# Mutating a nanobody against a wasp PDGF-family protein

The target is a platelet-derived growth factor (PDGF) family profile domain-containing protein from Vespidae.

Target sequence: MRYLRLLILIALSLSNAAPSMTTDDKVHHRLPRRIPYSRTTTIETWRKFPCREPQPRAYILPDLMQSFYQNLGKSVNFPIYIVLKRCDMHSGCCTTSNKSCTPVDSEIYYEDIEIEIYSLKTNNTRKEWIRVEQHGKCACAVTTAEERHHSKKRKPNIVIL

Starting nanobody, numbered sequentially along the chain: QVQLVESGGGLVQAGGSLRLSCAASESTSSSSDRGWFRQAPGPEREFVATIFAKDGSTYYRNSVKGRFTISRDNAKNTVYLQMNNMKPEDTAVYYCAAFKTTKSGSGRYYVYWGQGTQVTVSS

Computed backbone of the complex, before any changes:
Amino acid sequence: MRYLRLLILIALSLSNAAPSMTTDDKVHHRLPRRIPYSRTTTIETWRKFPCREPQPRAYILPDLMQSFYQNLGKSVNFPIYIVLKRCDMHSGCCTTSNKSCTPVDSEIYYEDIEIEIYSLKTNNTRKEWIRVEQHGKCACAVTTAEERHHSKKRKPNIVIL
Amino acid sequence: QVQLVESGGGLVQAGGSLRLSCAASESTSSSSDRGWFRQAPGPEREFVATIFAKDGSTYYRNSVKGRFTISRDNAKNTVYLQMNNMKPEDTAVYYCAAFKTTKSGSGRYYVYWGQGTQVTVSS
């Protein structure tokens, strides 16, 4: 089932790309002088987005907290989202393909936030504190392809207080 | 600087018990929240248990609740994790942690990690 979905997505991408690949607007512009092309792009290259600053990542807090409250009749009522600063492979560019953006271990820190928990058993809400992992600085590190594949799936560490 | 040293890891059969210890090299451990995390093969180090410095409250990952017990001996600057009724999915490197604040009131807690101790549960 997953492989069939992947093949369908690849086929759709190739179908959409095929009609656009017939353009030839560059064929007649082989002059050595620098002439700006009329085509514009919003695609940036690696120089504009170096791996340095942790980047904002939105998390659905009920989903993050599910393992703490599953089977207890509890759920997070507020906030529904939190935004954390994270270093992952999408947090900035490195200069070689065997490196990727990684948190600097000595700059990992935690911050406390008050959340609201609904309890089905009491039909009430109450305030609880959690301690949530934040990244303070990113740097390029040597990584394997498997590490890069799993980088964006890494969840923040959370401690219930 | 706080240095943390774990001990007590090893091989245990399913259903068995182990007790991990985490000694701190500094006397300030009584003022720090302490915890245990673990890392199985894969990218995530997951929360296991914590003990809060102010009132001794304890919190557990749901999958270990009722099987694991965290405790603290302030005289020895040591935190323990008693792991009972162990399961193969408890196999991981276990790390102890100390959360320390700066006196600046920044609201940030930096984590000092131990070196880790391997726990393997055979079926």
């Amino acid at each position: 089932m997953r492989y069939l979905r992947l093949l369908i997505l690849i086929a759709l991408s190739l179908s959409n790309a095929a009609p656009s690949m017939t353009t030839d607007d560059k064929v007649h512009h082989r002059l050595p002088r620098r002439i700006p092309y009329s085509r514009t792009t919003t695609i940036e290259t690696w120089r504009k987005f170096p791996c340095r600053e942790p980047q904002p990542r939105a998390y659905i807090l009920p989903d993050l907290m599910q393992s703490f409250y599953q089977n207890l009749g509890k759920s997070v009522n507020f906030p529904i989202y939190i935004v954390l600063k994270r270093c992952d492979m999408h947090s900035g560019c490195c200069t070689t393909s065997n490196k990727s953006c990684t948190p600097v271990d000595s700059e990992i820190y935690y911050e406390d936030i008050e959340i609201e928990i609904y309890s089905l058993k009491t039909n009430n809400t109450r305030k609880e504190w959690i301690r949530v992992e934040q990244h303070g600085k990113c740097a390029c590190a040597v990584t394997t392809a498997e590490e890069r594949h799993h980088s964006k799936k890494r969840k923040p560490n959370i401690v219930i207080l | 600087q706080v240095q943390l040293v774990e001990s007590g890891g090893g091989l245990v059969q399913a259903g068995g018990s182990l007790r991990l210890s985490c000694a701190a090299s500094e006397s300030t451990s009584s003022s720090s929240d302490r915890g245990w995390f673990r890392q199985a093969p894969g990218p995530e180090r997951e929360f296991v248990a914590t003990i809060f410095a102010k009132d001794g409250s304890t919190y557990y990952r749901n999958s270990v609740k009722g099987r694991f017990t965290i405790s603290r001996d302030n005289a020895k600057n040591t935190v323990y994790l008693q792991m009972n009724n162990m399961k193969p999915e408890d196999t991981a490197v276990y790390y102890c942690a100390a959360f320390k604040t700066t006196k600046s009131g920044s609201g940030r807690y930096y984590v000092y990690w131990g070196q880790g101790t391997q726990v393997t549960v055979s079926s």

Every structure and binding outcome here is a computational prediction, not a measurement.

## Mutant 1

The binder's F99, in CDR3, packs against target Y110, R131 and V159. Does F to Y at position 99 bind better or worse than its parent, the starting design?

Prediction: Worse; modelled binding drops. Y99 keeps target Y110 and R131 but loses V159, and framework contacts rearrange. The added hydroxyl may suit this partly hydrophobic site poorly.

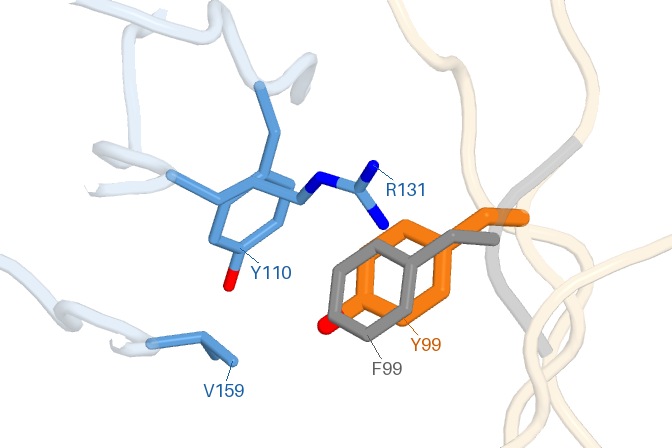
F to Y at position 99, with the old side chain gray, the new one orange, and target Y110, R131 and V159 blue. Throughout, dashed lines are the polar contacts of just the one model drawn; the text follows the consensus of the predictions, so the two can differ.

## Mutant 2

Binder D33 (CDR1) forms a salt bridge with target R131, which F99 also touches, and R108 (CDR3) lies against target Y109 and E111. What's the verdict on D to W at position 33, F to L at 99 and R to Y at 108?

Prediction: Very unfavourable, with much weaker binding expected. No reliable pose emerges. Losing the salt bridge is one plausible cause among several.

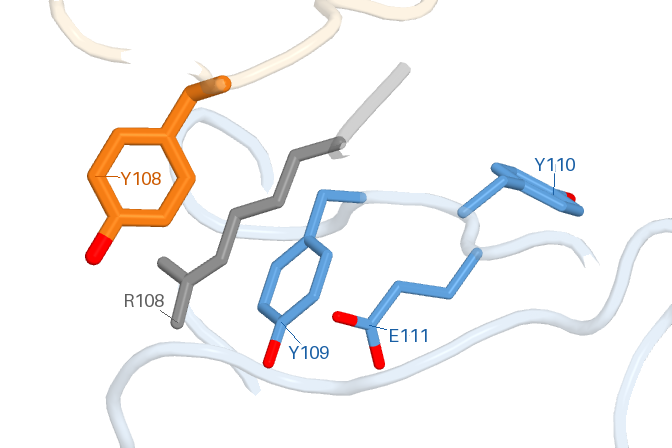
R to Y at position 108, overlaid on the parent's pose, with target Y109, Y110 and E111.

## Mutant 3

Would R to E at position 108 alone, beside target Y109 and E111, change binding?

Prediction: Yes, computed binding is far weaker. The binder cannot be placed with confidence, perhaps because the new carboxylate repels target E111.

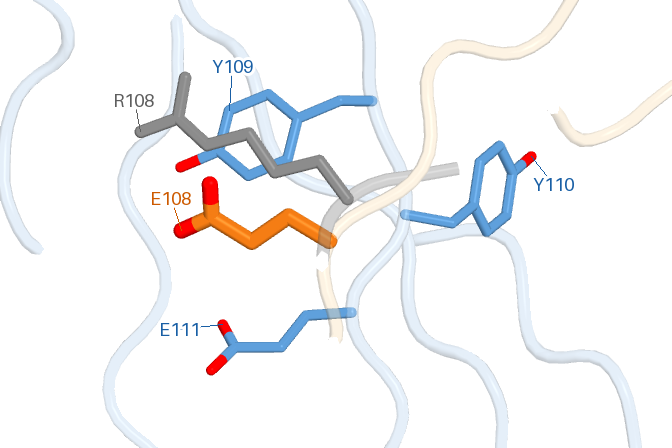
R to E at position 108, with target Y109, Y110 and E111.

## Mutant 4

In CDR3, T102 has no stable contact, G107 grazes target Y110 and E111, and R108 meets target Y109 and E111. Is binding better or worse with T to I at position 102, G to N at 107 and R to K at 108?

Prediction: Better; predicted binding improves, and this becomes the parent. I102 reaches target Y109, K108 keeps arginine's partners, and N107 hydrogen-bonds to the backbone of target D112. Firmer pairing with this target strand may explain the gain, though no mutation earns credit alone.

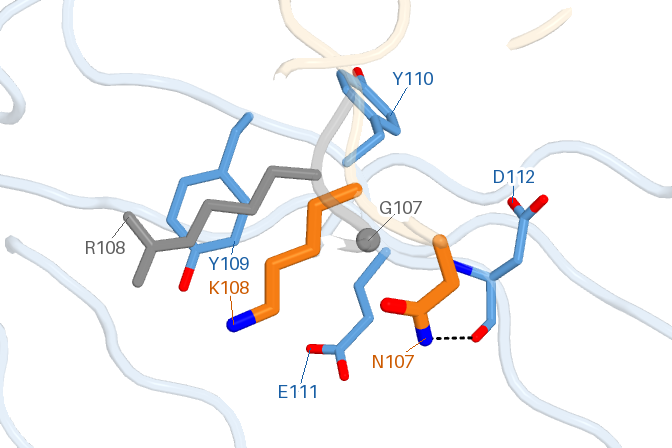
R to K at position 108 and G to N at 107, with target Y109 through D112.

## Mutant 5

Binder T50 (CDR2) touches target V159, N107 bonds to target D112, and binder Y110 (CDR3) skims target S106, I108 and Y109. How do T to M at position 50, N to D at 107 and Y to N at 110 fare?

Prediction: Unfavourably, with weaker modelled binding. M50 retains its contact, N110 has no steady partner, and D107 keeps only the backbone-to-backbone bond. An acid near target E111 and D112 may be costly.

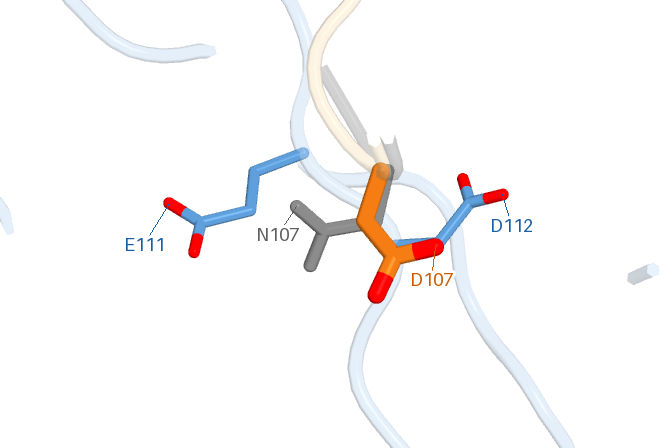
N to D at position 107, with target E111 and D112.

## Mutant 6

Binder K108 rests against target Y109 and E111. Would K to R at position 108 make a difference?

Prediction: No, computed binding is essentially unchanged, so lysine stays. Arginine keeps both contacts and adds a salt bridge to target E111, yet either long, positive side chain seems sufficient.

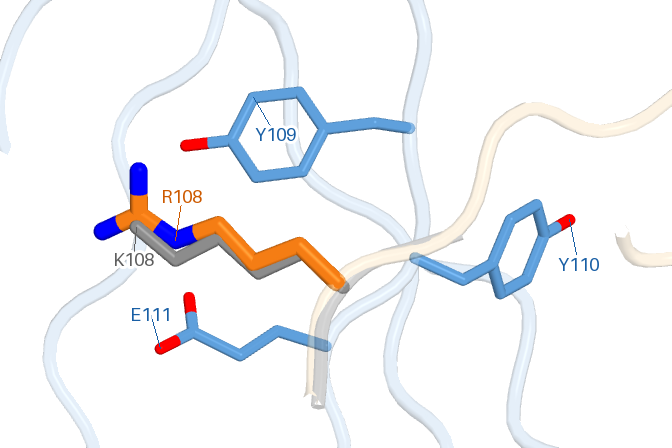
K to R at position 108, with target Y109, Y110 and E111.

## Mutant 7

In CDR3, K103 lacks a steady partner, while N107 and K108 contact target Y109, E111 and D112 between them. Is binding better or worse with K to P at position 103, N to T at 107 and K to R at 108?

Prediction: Far worse; expected binding drops sharply, with no dependable pose. Since arginine alone is tolerated, rigid proline or branched threonine may be distorting the loop.

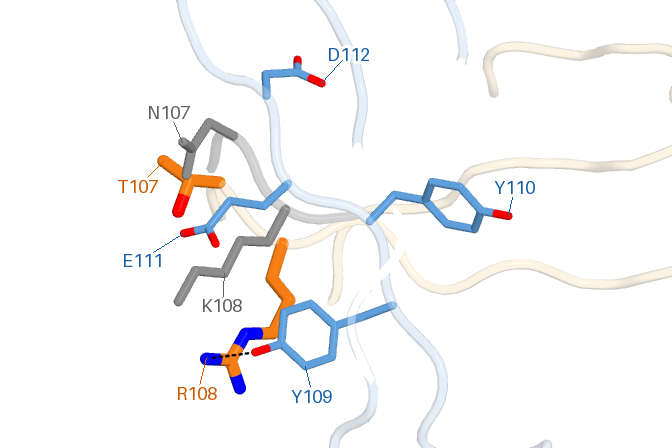
K to R at position 108 and N to T at 107, with target Y109 through D112.

## Mutant 8

Binder F52, in CDR2, packs against the target's terminal L161. What's the verdict on F to L at position 52?

Prediction: Favourable: modelled binding improves, and L52 is carried forward. Leucine only brushes target L161, and I102 eases away from target Y109. The contacts do not explain the gain; a smaller side chain may simply fit more easily.

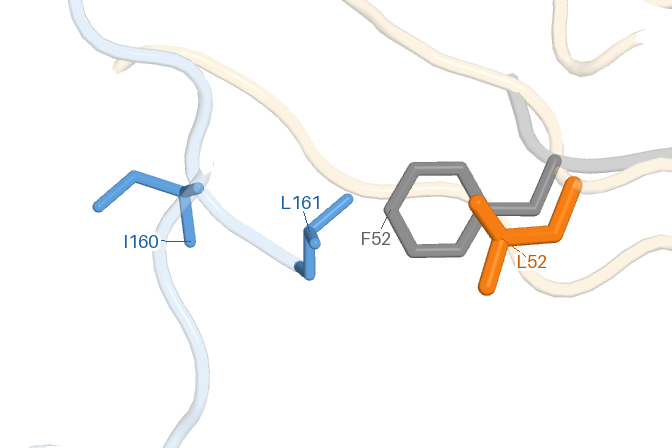
F to L at position 52, with target I160 and L161.

## Mutant 9

Binder T50 touches target V159, F99 meets target Y110 and R131, N107 bonds to target D112, and V111 (CDR3) touches target Y110. Would T to I at position 50, F to T at 99, N to H at 107 and V to L at 111 alter binding?

Prediction: Yes, predicted binding weakens. The pose shifts, leaving I50 and T99 with only glancing contacts. H107 keeps the backbone pairing and reaches target W129, while L111 retains valine's partner. Losing the ring at 99 may outweigh the added contacts.

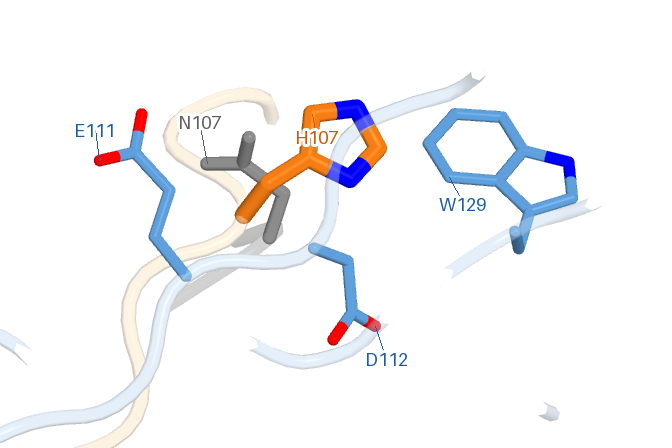
N to H at position 107, with target E111, D112 and W129.

## Mutant 10

Binder Y109 (CDR3) pairs with target Y110's backbone, packs against target Y110, D112 and R131, and hydrogen-bonds to the last two. I102 grazes target Y109, and N107 bonds to target D112. Is binding better or worse with I to V at position 102, N to Q at 107 and Y to Q at 109?

Prediction: Worse; computed binding drops. Q109 keeps the hydrogen bonds but loses the packing, Q107 releases target D112, and V102 has no stable contact. Both the ring and the strand pairing plausibly matter.

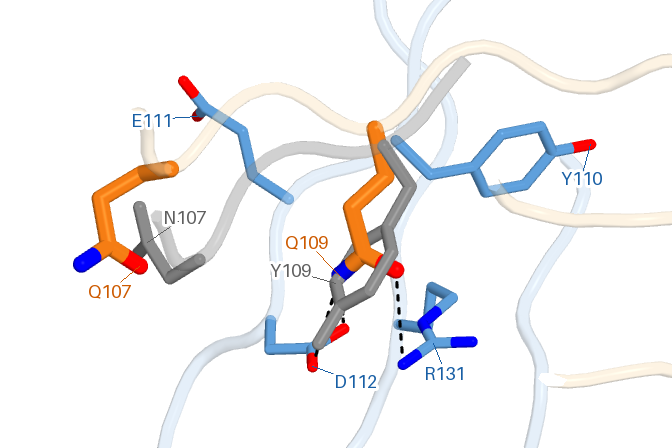
Y to Q at position 109 and N to Q at 107, with target Y110, E111, D112 and R131.

## Mutant 11

Binder Y59 (CDR2) lies against target I160 and L161. Binder Y109 engages target Y110, D112 and R131, and V111 also touches target Y110. What's the verdict on Y to I at position 59, Y to W at 109 and V to M at 111?

Prediction: Very unfavourable, with much weaker binding expected. All keep their packing partners, although W109 loses the hydrogen bond to target R131. The contacts hardly explain so large a drop; the bulkier CDR3 side chains may fit poorly.

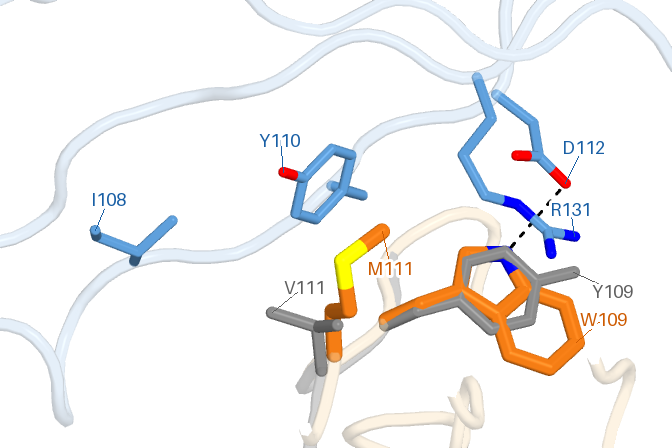
Y to W at position 109 and V to M at 111, with target I108, Y110, D112 and R131.

## Mutant 12

Binder D33 forms a salt bridge with target R131. Would D to N at position 33 change binding?

Prediction: Yes, modelled binding is far weaker. N33 scarcely contacts target R131. Because asparagine is similar in size but neutral, the negative charge is probably what matters.

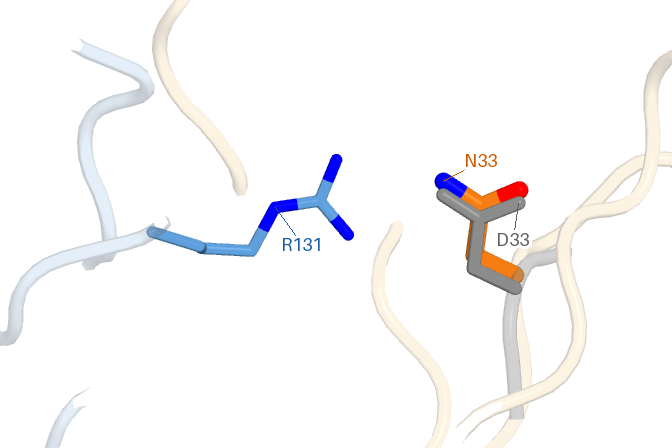
D to N at position 33, with target R131.

## Mutant 13

Binder T50 and Y59 cover target V159 through L161, and F99 meets target Y110 and R131. Is binding better or worse with T to V at position 50, Y to W at 59 and F to N at 99?

Prediction: Far worse; predicted binding falls steeply. There is no trustworthy pose to interpret, but replacing the ring at 99 with a small polar group is a reasonable suspect.

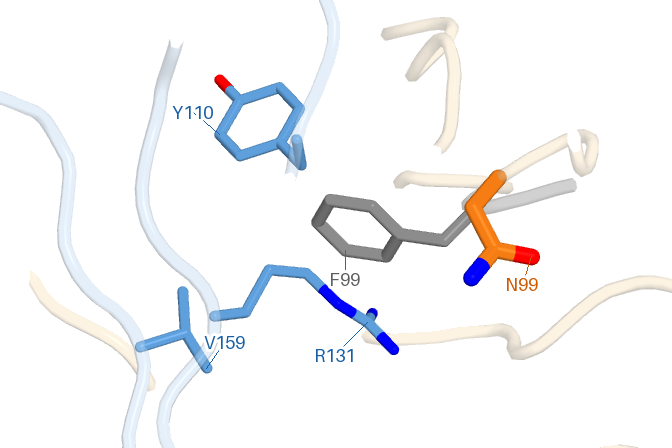
F to N at position 99, with target Y110, R131 and V159.

## Mutant 14

Binder L52 brushes target L161, N107 bonds to target D112, and K108 meets target Y109 and E111. How do L to F at position 52, N to G at 107 and K to R at 108 fare?

Prediction: Very unfavourably, with much weaker computed binding. F52 packs against target L161 again and R108 forms a salt bridge with target E111, while G107 keeps only the backbone-to-backbone bond. Undoing the helpful leucine probably contributes, and glycine may loosen the loop.

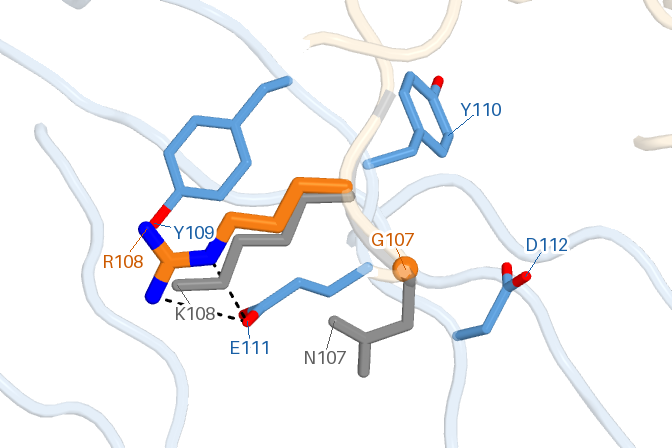
K to R at position 108 and N to G at 107, with target Y109 through D112.

## Mutant 15

Binder D33 pairs with target R131, Y59 covers target I160 and L161, and F99 meets target Y110 and R131. Would D to H at position 33, Y to A at 59 and F to L at 99 alter binding?

Prediction: Yes, far weaker binding is expected. In a shifted pose, L99 keeps its partners, A59 makes little contact, and H33 hydrogen-bonds to target R131. That bond probably cannot replace the salt bridge.

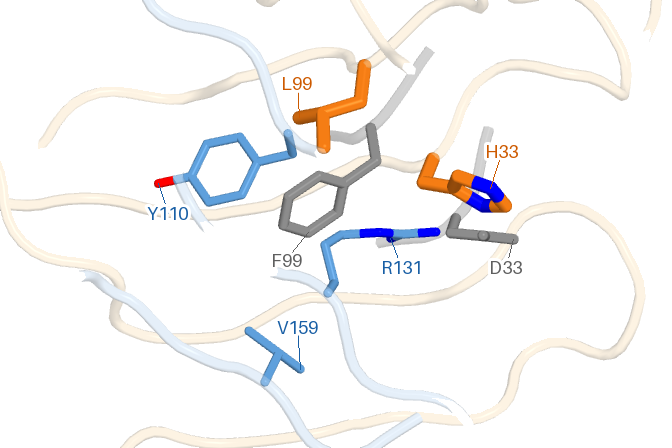
F to L at position 99 and D to H at 33, with target Y110, R131 and V159.

## Mutant 16

Binder Y59 touches target I160 and L161, F99 touches target R131, and both F99 and V111 meet target Y110. Is binding better or worse with Y to S at position 59, F to W at 99 and V to I at 111?

Prediction: Neither; modelled binding is about the same, and the parent stays. All keep their partners, S59 adds a hydrogen bond to target L161's backbone, and W99 reaches target V159. A larger ring seems tolerable at 99, though opposing effects could cancel.

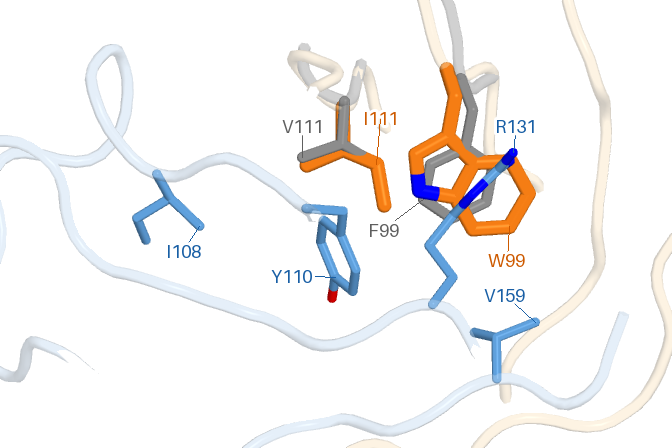
F to W at position 99 and V to I at 111, with target I108, Y110, R131 and V159.

## Mutant 17

In CDR3, T101, S104 and G105 lack stable contacts, and binder Y110 skims target I108. What's the verdict on T to R at position 101, S to G at 104, G to T at 105 and Y to K at 110?

Prediction: Favourable: predicted binding improves, and the mutations are kept. Only K110 gains a steady contact, hydrogen-bonding to target S106's backbone. Framework N62 also bonds to target Q70's backbone, while binder Y109 loses its hydrogen bond to target R131. Added positive charge may suit this acidic stretch, but loop shape could matter too.

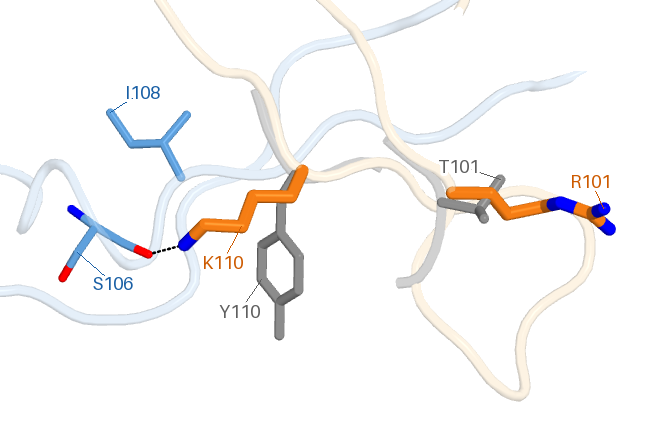
Y to K at position 110 and T to R at 101, with target S106 and I108.

## What the target wants

Mutant 17, which inherits the mutations of mutants 4 and 8, is the best design and is predicted to bind far better than the start.

Final sequence: QVQLVESGGGLVQAGGSLRLSCAASESTSSSSDRGWFRQAPGPEREFVATILAKDGSTYYRNSVKGRFTISRDNAKNTVYLQMNNMKPEDTAVYYCAAFKRIKGTSNKYKVYWGQGTQVTVSS

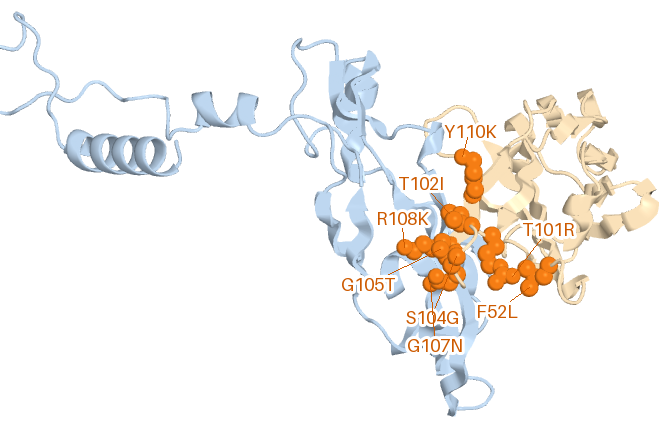
The final complex, with the target pale blue, the binder pale orange and side chains that differ from the start as orange spheres.

The predictions favor a negative charge at binder position 33, facing target R131, and leucine over phenylalanine at 52. They also favor a CDR3 paired with the target strand from Y110 to D112, with lysine or arginine at binder position 108.

Combined mutations less directly support asparagine at 107, tyrosine at 109, lysine at 110, a hydrophobic aromatic ring at 99 and a branched hydrophobic residue at 111. Binder F37, F47, T50 and Y59 supply packing against the target's C-terminal stretch.

The predictions argue against neutralizing position 33, placing an acid at 108 or adding a hydroxyl to F99 and, less certainly, against small polar residues at 99.